# Mutations in a minibinder against the acetylase RimI

The site on ribosomal protein S18 acetylase RimI from Streptomyces wuyuanensis poses a mixed chemical problem. Its helices expose glycine, alanine and proline, which offer little side chain to grip, among charged arginines and glutamates. A binder must cover the small residues while accommodating the charges. All structures and binding effects described here are computed, and none is measured.

Target sequence: MSDLRTRAAGPADLDAVLAFWKTAAEGTSISDDRDGVERLVARDPAALILAERDGALVGTVIAGFDGWRCHLYRLAVRPDHRRQGIAGALLRAAEERFLRLGGRRGDAMVLDRNESAHPAWRAAGYAPEPQWSRWVKPLA

Starting binder: GYKIKKVNLPDFKALFLVDKETDKKVLAAVLYEGKYFVVFFDDGYADYAEKITEKEAEKYKELIRKLAQ

Computed backbone of the complex, before any changes:
Amino acid sequence: MSDLRTRAAGPADLDAVLAFWKTAAEGTSISDDRDGVERLVARDPAALILAERDGALVGTVIAGFDGWRCHLYRLAVRPDHRRQGIAGALLRAAEERFLRLGGRRGDAMVLDRNESAHPAWRAAGYAPEPQWSRWVKPLA
Amino acid sequence: GYKIKKVNLPDFKALFLVDKETDKKVLAAVLYEGKYFVVFFDDGYADYAEKITEKEAEKYKELIRKLAQ
Repeated sequence: MSDLRTRAAGPADLDAVLAFWKTAAEGTSISDDRDGVERLVARDPAALILAERDGALVGTVIAGFDGWRCHLYRLAVRPDHRRQGIAGALLRAAEERFLRLGGRRGDAMVLDRNESAHPAWRAAGYAPEPQWSRWVKPLA
Repeated sequence: GYKIKKVNLPDFKALFLVDKETDKKVLAAVLYEGKYFVVFFDDGYADYAEKITEKEAEKYKELIRKLAQ
């Protein structure tokens, strides 16, 4: 079995990442356009982490650090490569990055309807924080 | 070899199979909010969970105990 490799995305990867998310990611985001992802990578060159196997993109995670808090976005694995340790490798890479940056706590947005994701996150040491709610306003 | 770690919280009860030498999690039988799951780990990090029946959860717990002997 070929080794799984993780690396930071560059500008040349972004079209492939956007196409990947159309088939591999859950939910939608207004930030999933080329300009948005370009701004992400330009501002933080190491935040978008790719998983590759045999030169093919098999997973992503955004390990976002805003200078204060650590946020996970777009943890996604190619459907035909699931259950092969790819999500685990991506989470490891993201958490190692957060620790190097001085992060003390990571968070993730988990879709309520994704029932099997919840116990996996819980077993990974994440816990829901029901005392808070997320309030959202479109700015454009 | 392997060892067992147990977690018993109101929303989360788990029996983890853990590698003795590395202290990395391998597998867990989980009861989460009244539902049973098995969680698989790779290199100590959670990879995925599968919803299972109570009978299947008992079989995973037996497997975990056997491997940890």

The binder has 69 residues, so every higher residue number below belongs to the target. Each design is compared with the working design, the best so far, which is initially the starting binder.

## Design 1: A46P

In the A46P variant, predicted recognition of the target is about equal to that of the working design. Alanine in binder strand 5 packs against target A124, and proline also reaches L91 and A120. Binder Y45 gains a hydrogen bond to E95 and D47 touches R83, but D47 loses its bond to the A87 backbone and A49 leaves A120. Gains and losses may cancel, and alanine stays.

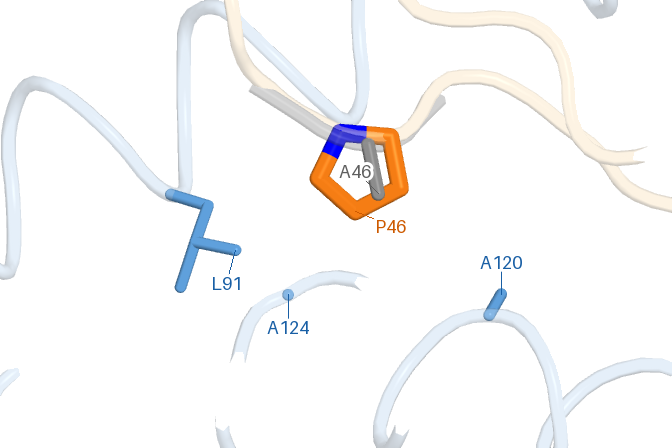
A46P beside target L91, A120 and A124, with the old side chain gray, the new one orange and target residues blue. Here and below, any dashes link polar atoms that lie close in one sampled model; the description keeps to bonds found in a majority of the models.

## Design 2: Y45F+A49E

If the binder takes on Y45F+A49E, its engagement with the target will likely be severely impaired. In strand 5, Y45 lies on target G88, L91 and R92, and A49 on A120. The mutations remove a hydroxyl and add a bulky charge. No reliable complex emerges, and their effects cannot be separated.

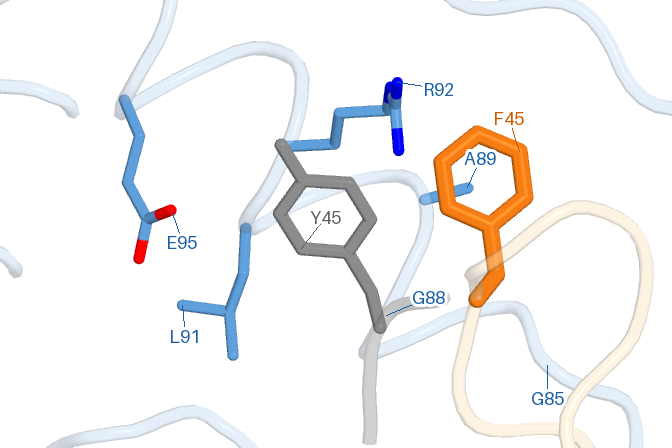
Y45F near target G88, L91, R92 and E95.

## Design 3: F41Y

In the F41Y variant, the binder's modelled hold on the target is much weaker. F41, in strand 4, presses a nonpolar ring against target A123. Tyrosine adds only a hydroxyl, yet the binding geometry becomes uncertain, suggesting little tolerance for change here.

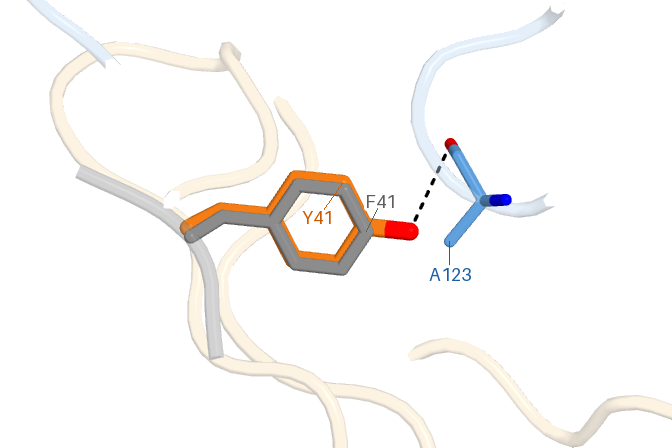
F41Y beside target A123.

## Design 4: V30Y

With V30Y, predicted recognition is far poorer than in the working design. The strand 3 valine only grazes target P119. Tyrosine yields no dependable placement, perhaps because its ring needs more room than this light contact leaves.

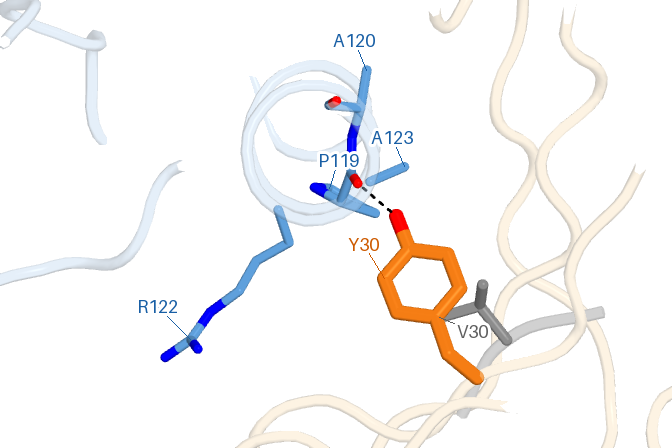
V30Y near target P119, A120, R122 and A123.

## Design 5: F12W+K35S

If the binder acquires F12W+K35S, engagement will likely be impaired. F12, in strand 2, rests on target R122 and A123, while K35, in strand 4, forms a salt bridge with E115. The complex is unresolved, and either the larger ring or the lost charge could be responsible.

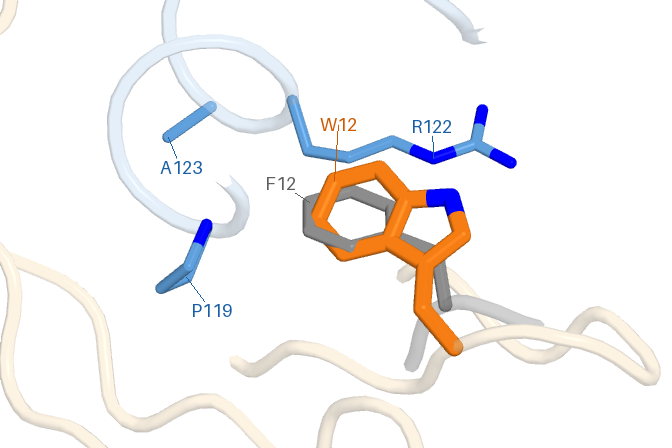
F12W near target P119, R122 and A123.

## Design 6: Y45R

In the Y45R variant, the predicted hold is weaker. Tyrosine offers a flat face to target G88, L91 and R92. Arginine, which gives no clear arrangement, may cover this surface less well and brings a positive charge toward R92.

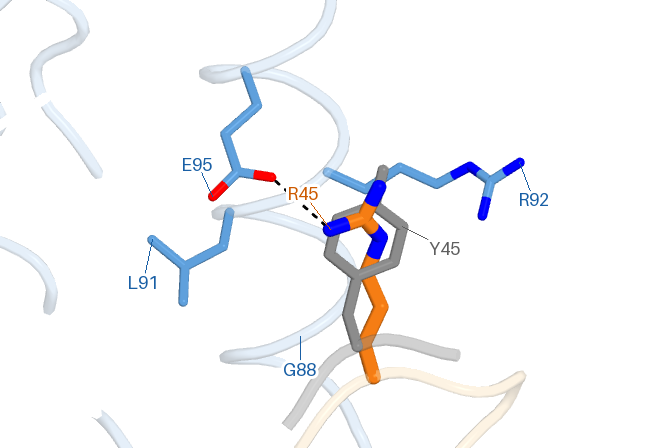
Y45R near target G88, L91, R92 and E95.

## Design 7: F12Y+D47K

In the F12Y+D47K variant, computed recognition is far poorer. Binder D47, in strand 5, hydrogen-bonds to the backbone of target Q84, G85, A87 and G88, where a loop enters a helix. Carboxylates suit the exposed amides at a helix start, and lysine cannot accept such bonds. This is a plausible cause, but the complex is uncertain and the ring on R122 and A123 also changes.

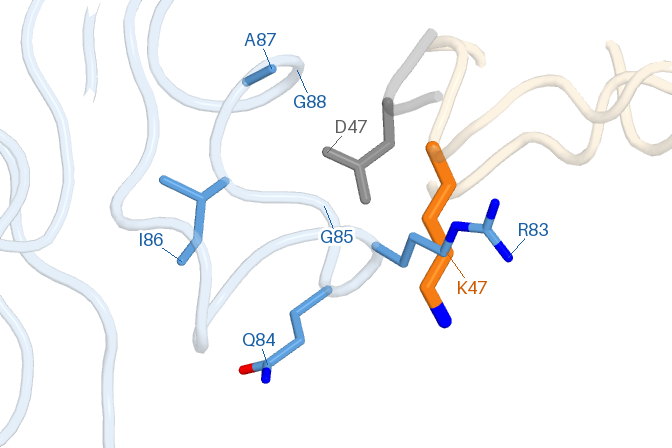
D47K beside target residues R83 through G88.

## Design 8: A49T

If the binder takes on A49T, engagement will likely be greatly impaired. The alanine methyl meets target A120, one small side chain against another. Branched threonine cannot be placed convincingly, which suggests a tight space.

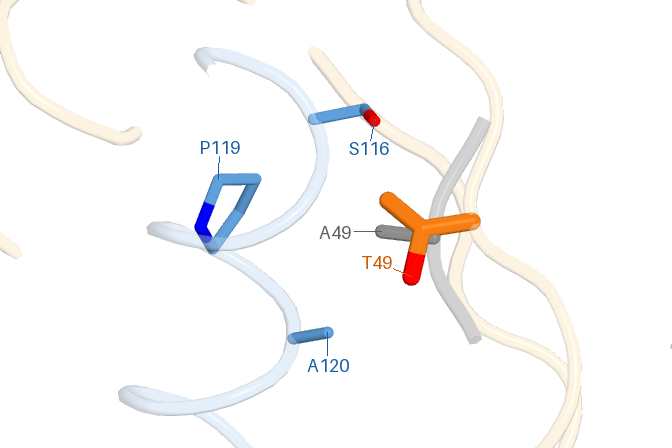
A49T near target S116, P119 and A120.

## Design 9: A49D

With A49D, the modelled hold is much weaker. Aspartate replaces the methyl facing target A120 with a larger, charged group, leaving the complex poorly defined. Like threonine and glutamate, it may be too large or too polar for this spot.

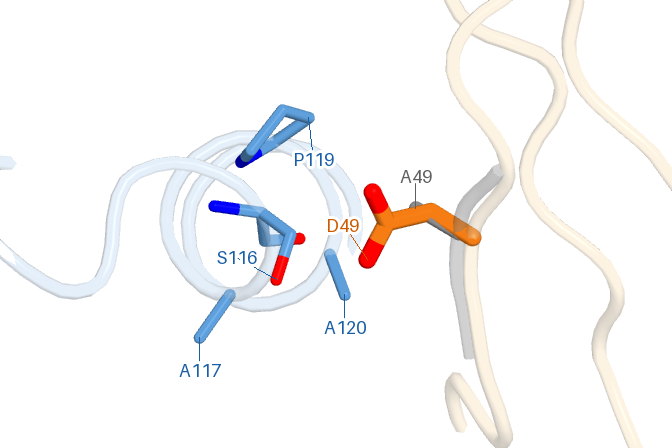
A49D near target S116, A117, P119 and A120.

## Design 10: F12Y+F41L

In the F12Y+F41L variant, predicted recognition is poorer. Both phenylalanines cover target A123, and F12 also touches R122. One gains a hydroxyl while the other loses its ring, possibly disturbing their shared patch. No firm geometry is available to apportion the loss.

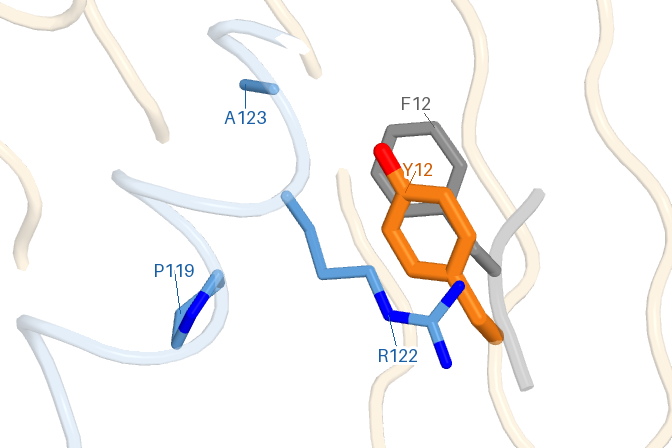
F12Y near target P119, R122 and A123.

## Design 11: F41D

If the binder acquires F41D, engagement will likely be impaired. Aspartate is a poor substitute for a ring against the methyl of target A123, and its placement is uncertain. The known contacts do not explain why the conservative F41Y fares worse still.

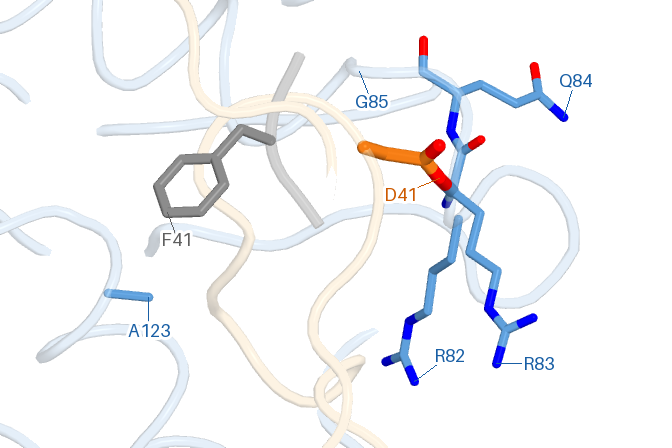
F41D with target R82, R83, Q84, G85 and A123.

## Design 12: Y48Q

In the Y48Q variant, the predicted hold is weaker. Y48, in strand 5, packs against R83 in a target loop. Aromatic faces suit arginine, and flexible glutamine, which produces no trustworthy complex, probably supports it less well.

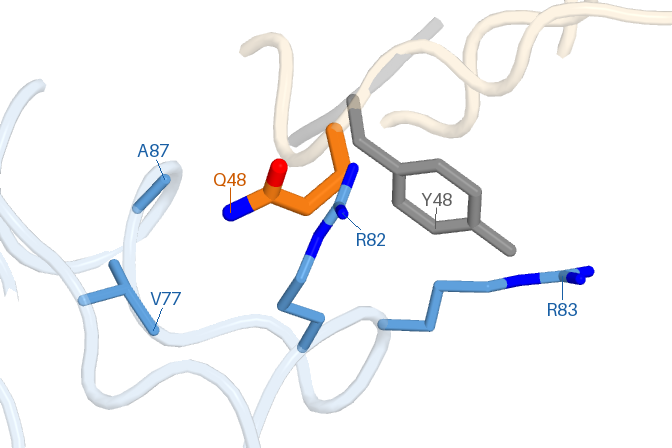
Y48Q near target V77, R82, R83 and A87.

## Design 13: V39I+Y45W

With V39I+Y45W, computed recognition is poorer. V39, in strand 4, fits against target A120 and A123, and Y45 covers G88, L91 and R92. Both side chains grow, so crowding is possible, but the ill-defined complex implicates neither individually.

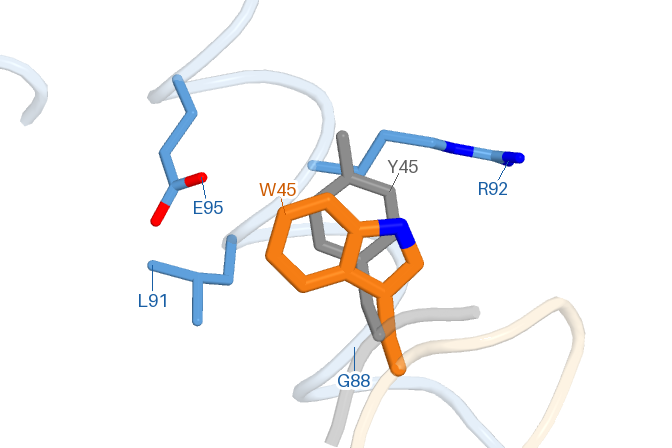
Y45W near target G88, L91, R92 and E95.

## Design 14: F37W

If the binder takes on F37W, engagement will likely be enhanced. Phenylalanine in strand 4 touches target P119, whereas tryptophan spans E115, S116 and P119. The broader ring appears to cover more of the helix, outweighing the loss of binder A49's contact with A120. This variant becomes the working design.

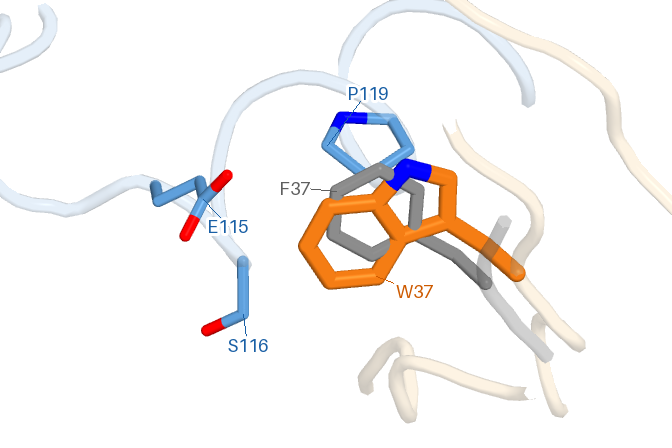
F37W beside target E115, S116 and P119.

## Design 15: F12E

In the F12E variant, the modelled hold is much weaker than in the working design. Glutamate could in principle pair with target R122, but no credible complex results. The phenylalanine's packing on R122 and A123 seems more valuable than an opposite charge.

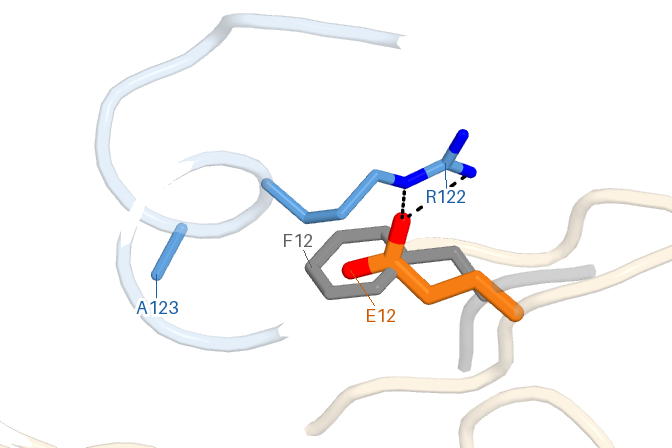
F12E beside target R122 and A123.

## Design 16: F40W+D42A

In the F40W+D42A variant, predicted recognition is improved over the working design. Both positions lie in strand 4, and residue 40 makes no lasting target contact with either ring. A42 packs on target G85 as aspartate did, while binder D47 gains a hydrogen bond to the I86 backbone. Removing a nearby negative charge may help D47 settle, though tryptophan could act through the binder's fold. Neither mutation is isolated, and both are carried forward.

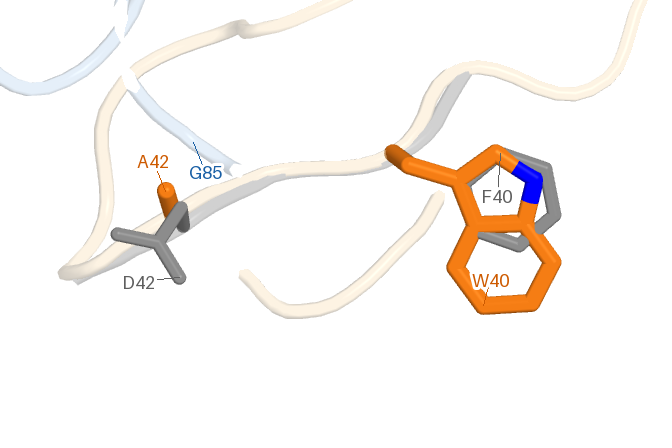
D42A and F40W, shown with target G85.

## Design 17: D43F

If the binder acquires D43F, engagement will likely be enhanced. This loop aspartate forms a salt bridge with target R92, whereas phenylalanine packs on both R92 and A89. Binder K25 also regains the hydrogen bond to the A123 backbone seen at the start. Nonpolar coverage apparently outweighs the ion pair, and the mutation is retained.

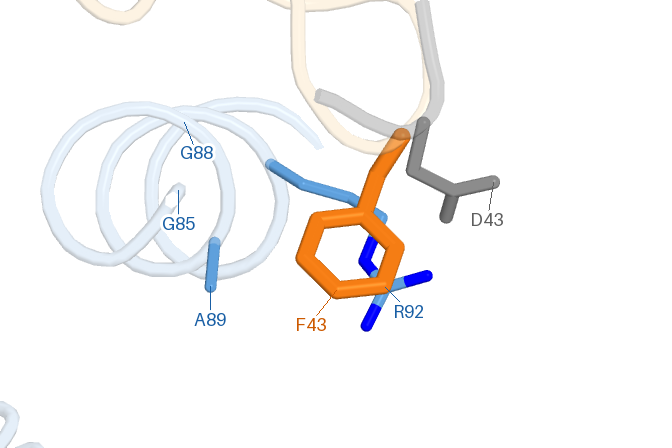
D43F near target G85, G88, A89 and R92.

## The combined F37W+F40W+D42A+D43F binder

The best design carries F37W+F40W+D42A+D43F. It is predicted to bind far better than the starting binder, with a confidently modelled interface.

Final binder: GYKIKKVNLPDFKALFLVDKETDKKVLAAVLYEGKYWVVWFAFGYADYAEKITEKEAEKYKELIRKLAQ

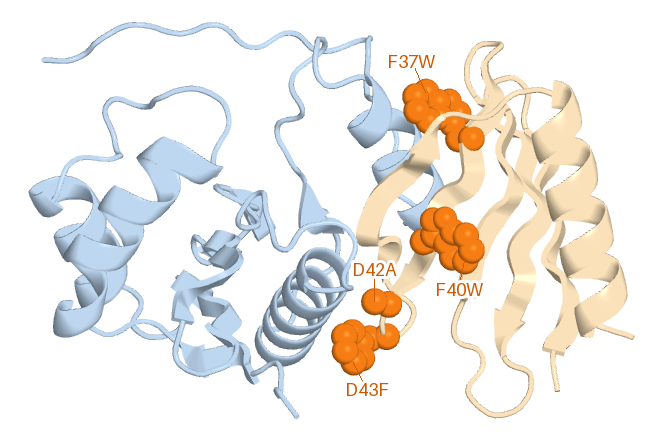
The whole final complex, with the target pale blue, the binder pale orange and side chains that differ from the start as orange spheres.

## What the target asks of a binder

The predictions favor aromatic coverage of the target's helices: binder F12 and F41 around A123, W37 across E115, S116 and P119, F43 on A89 and R92, and Y45 over G88, L91 and R92. Binder Y48 provides a similar face for R83. Near target P119 and A120, they favor compact side chains, namely V30, A49 and, less certainly, V39. Position 46 accepts alanine or proline, and A42 is favored in combination with W40.

The modelled polar contacts center on binder D47, whose carboxylate meets the target backbone from G85 to G88, although its role is never tested alone. Salt bridges join binder D11, K35 and E50 to target R122, E115 and R83, respectively. Binder K24 remains near the like charge of R92, a possible liability.

The predictions disfavor large or polar groups at positions 30 and 49, and replacement of the rings at 12, 41, 45 and 48. Beside this target's arginines, they favor a well-placed ring over an opposite charge at both positions 12 and 43.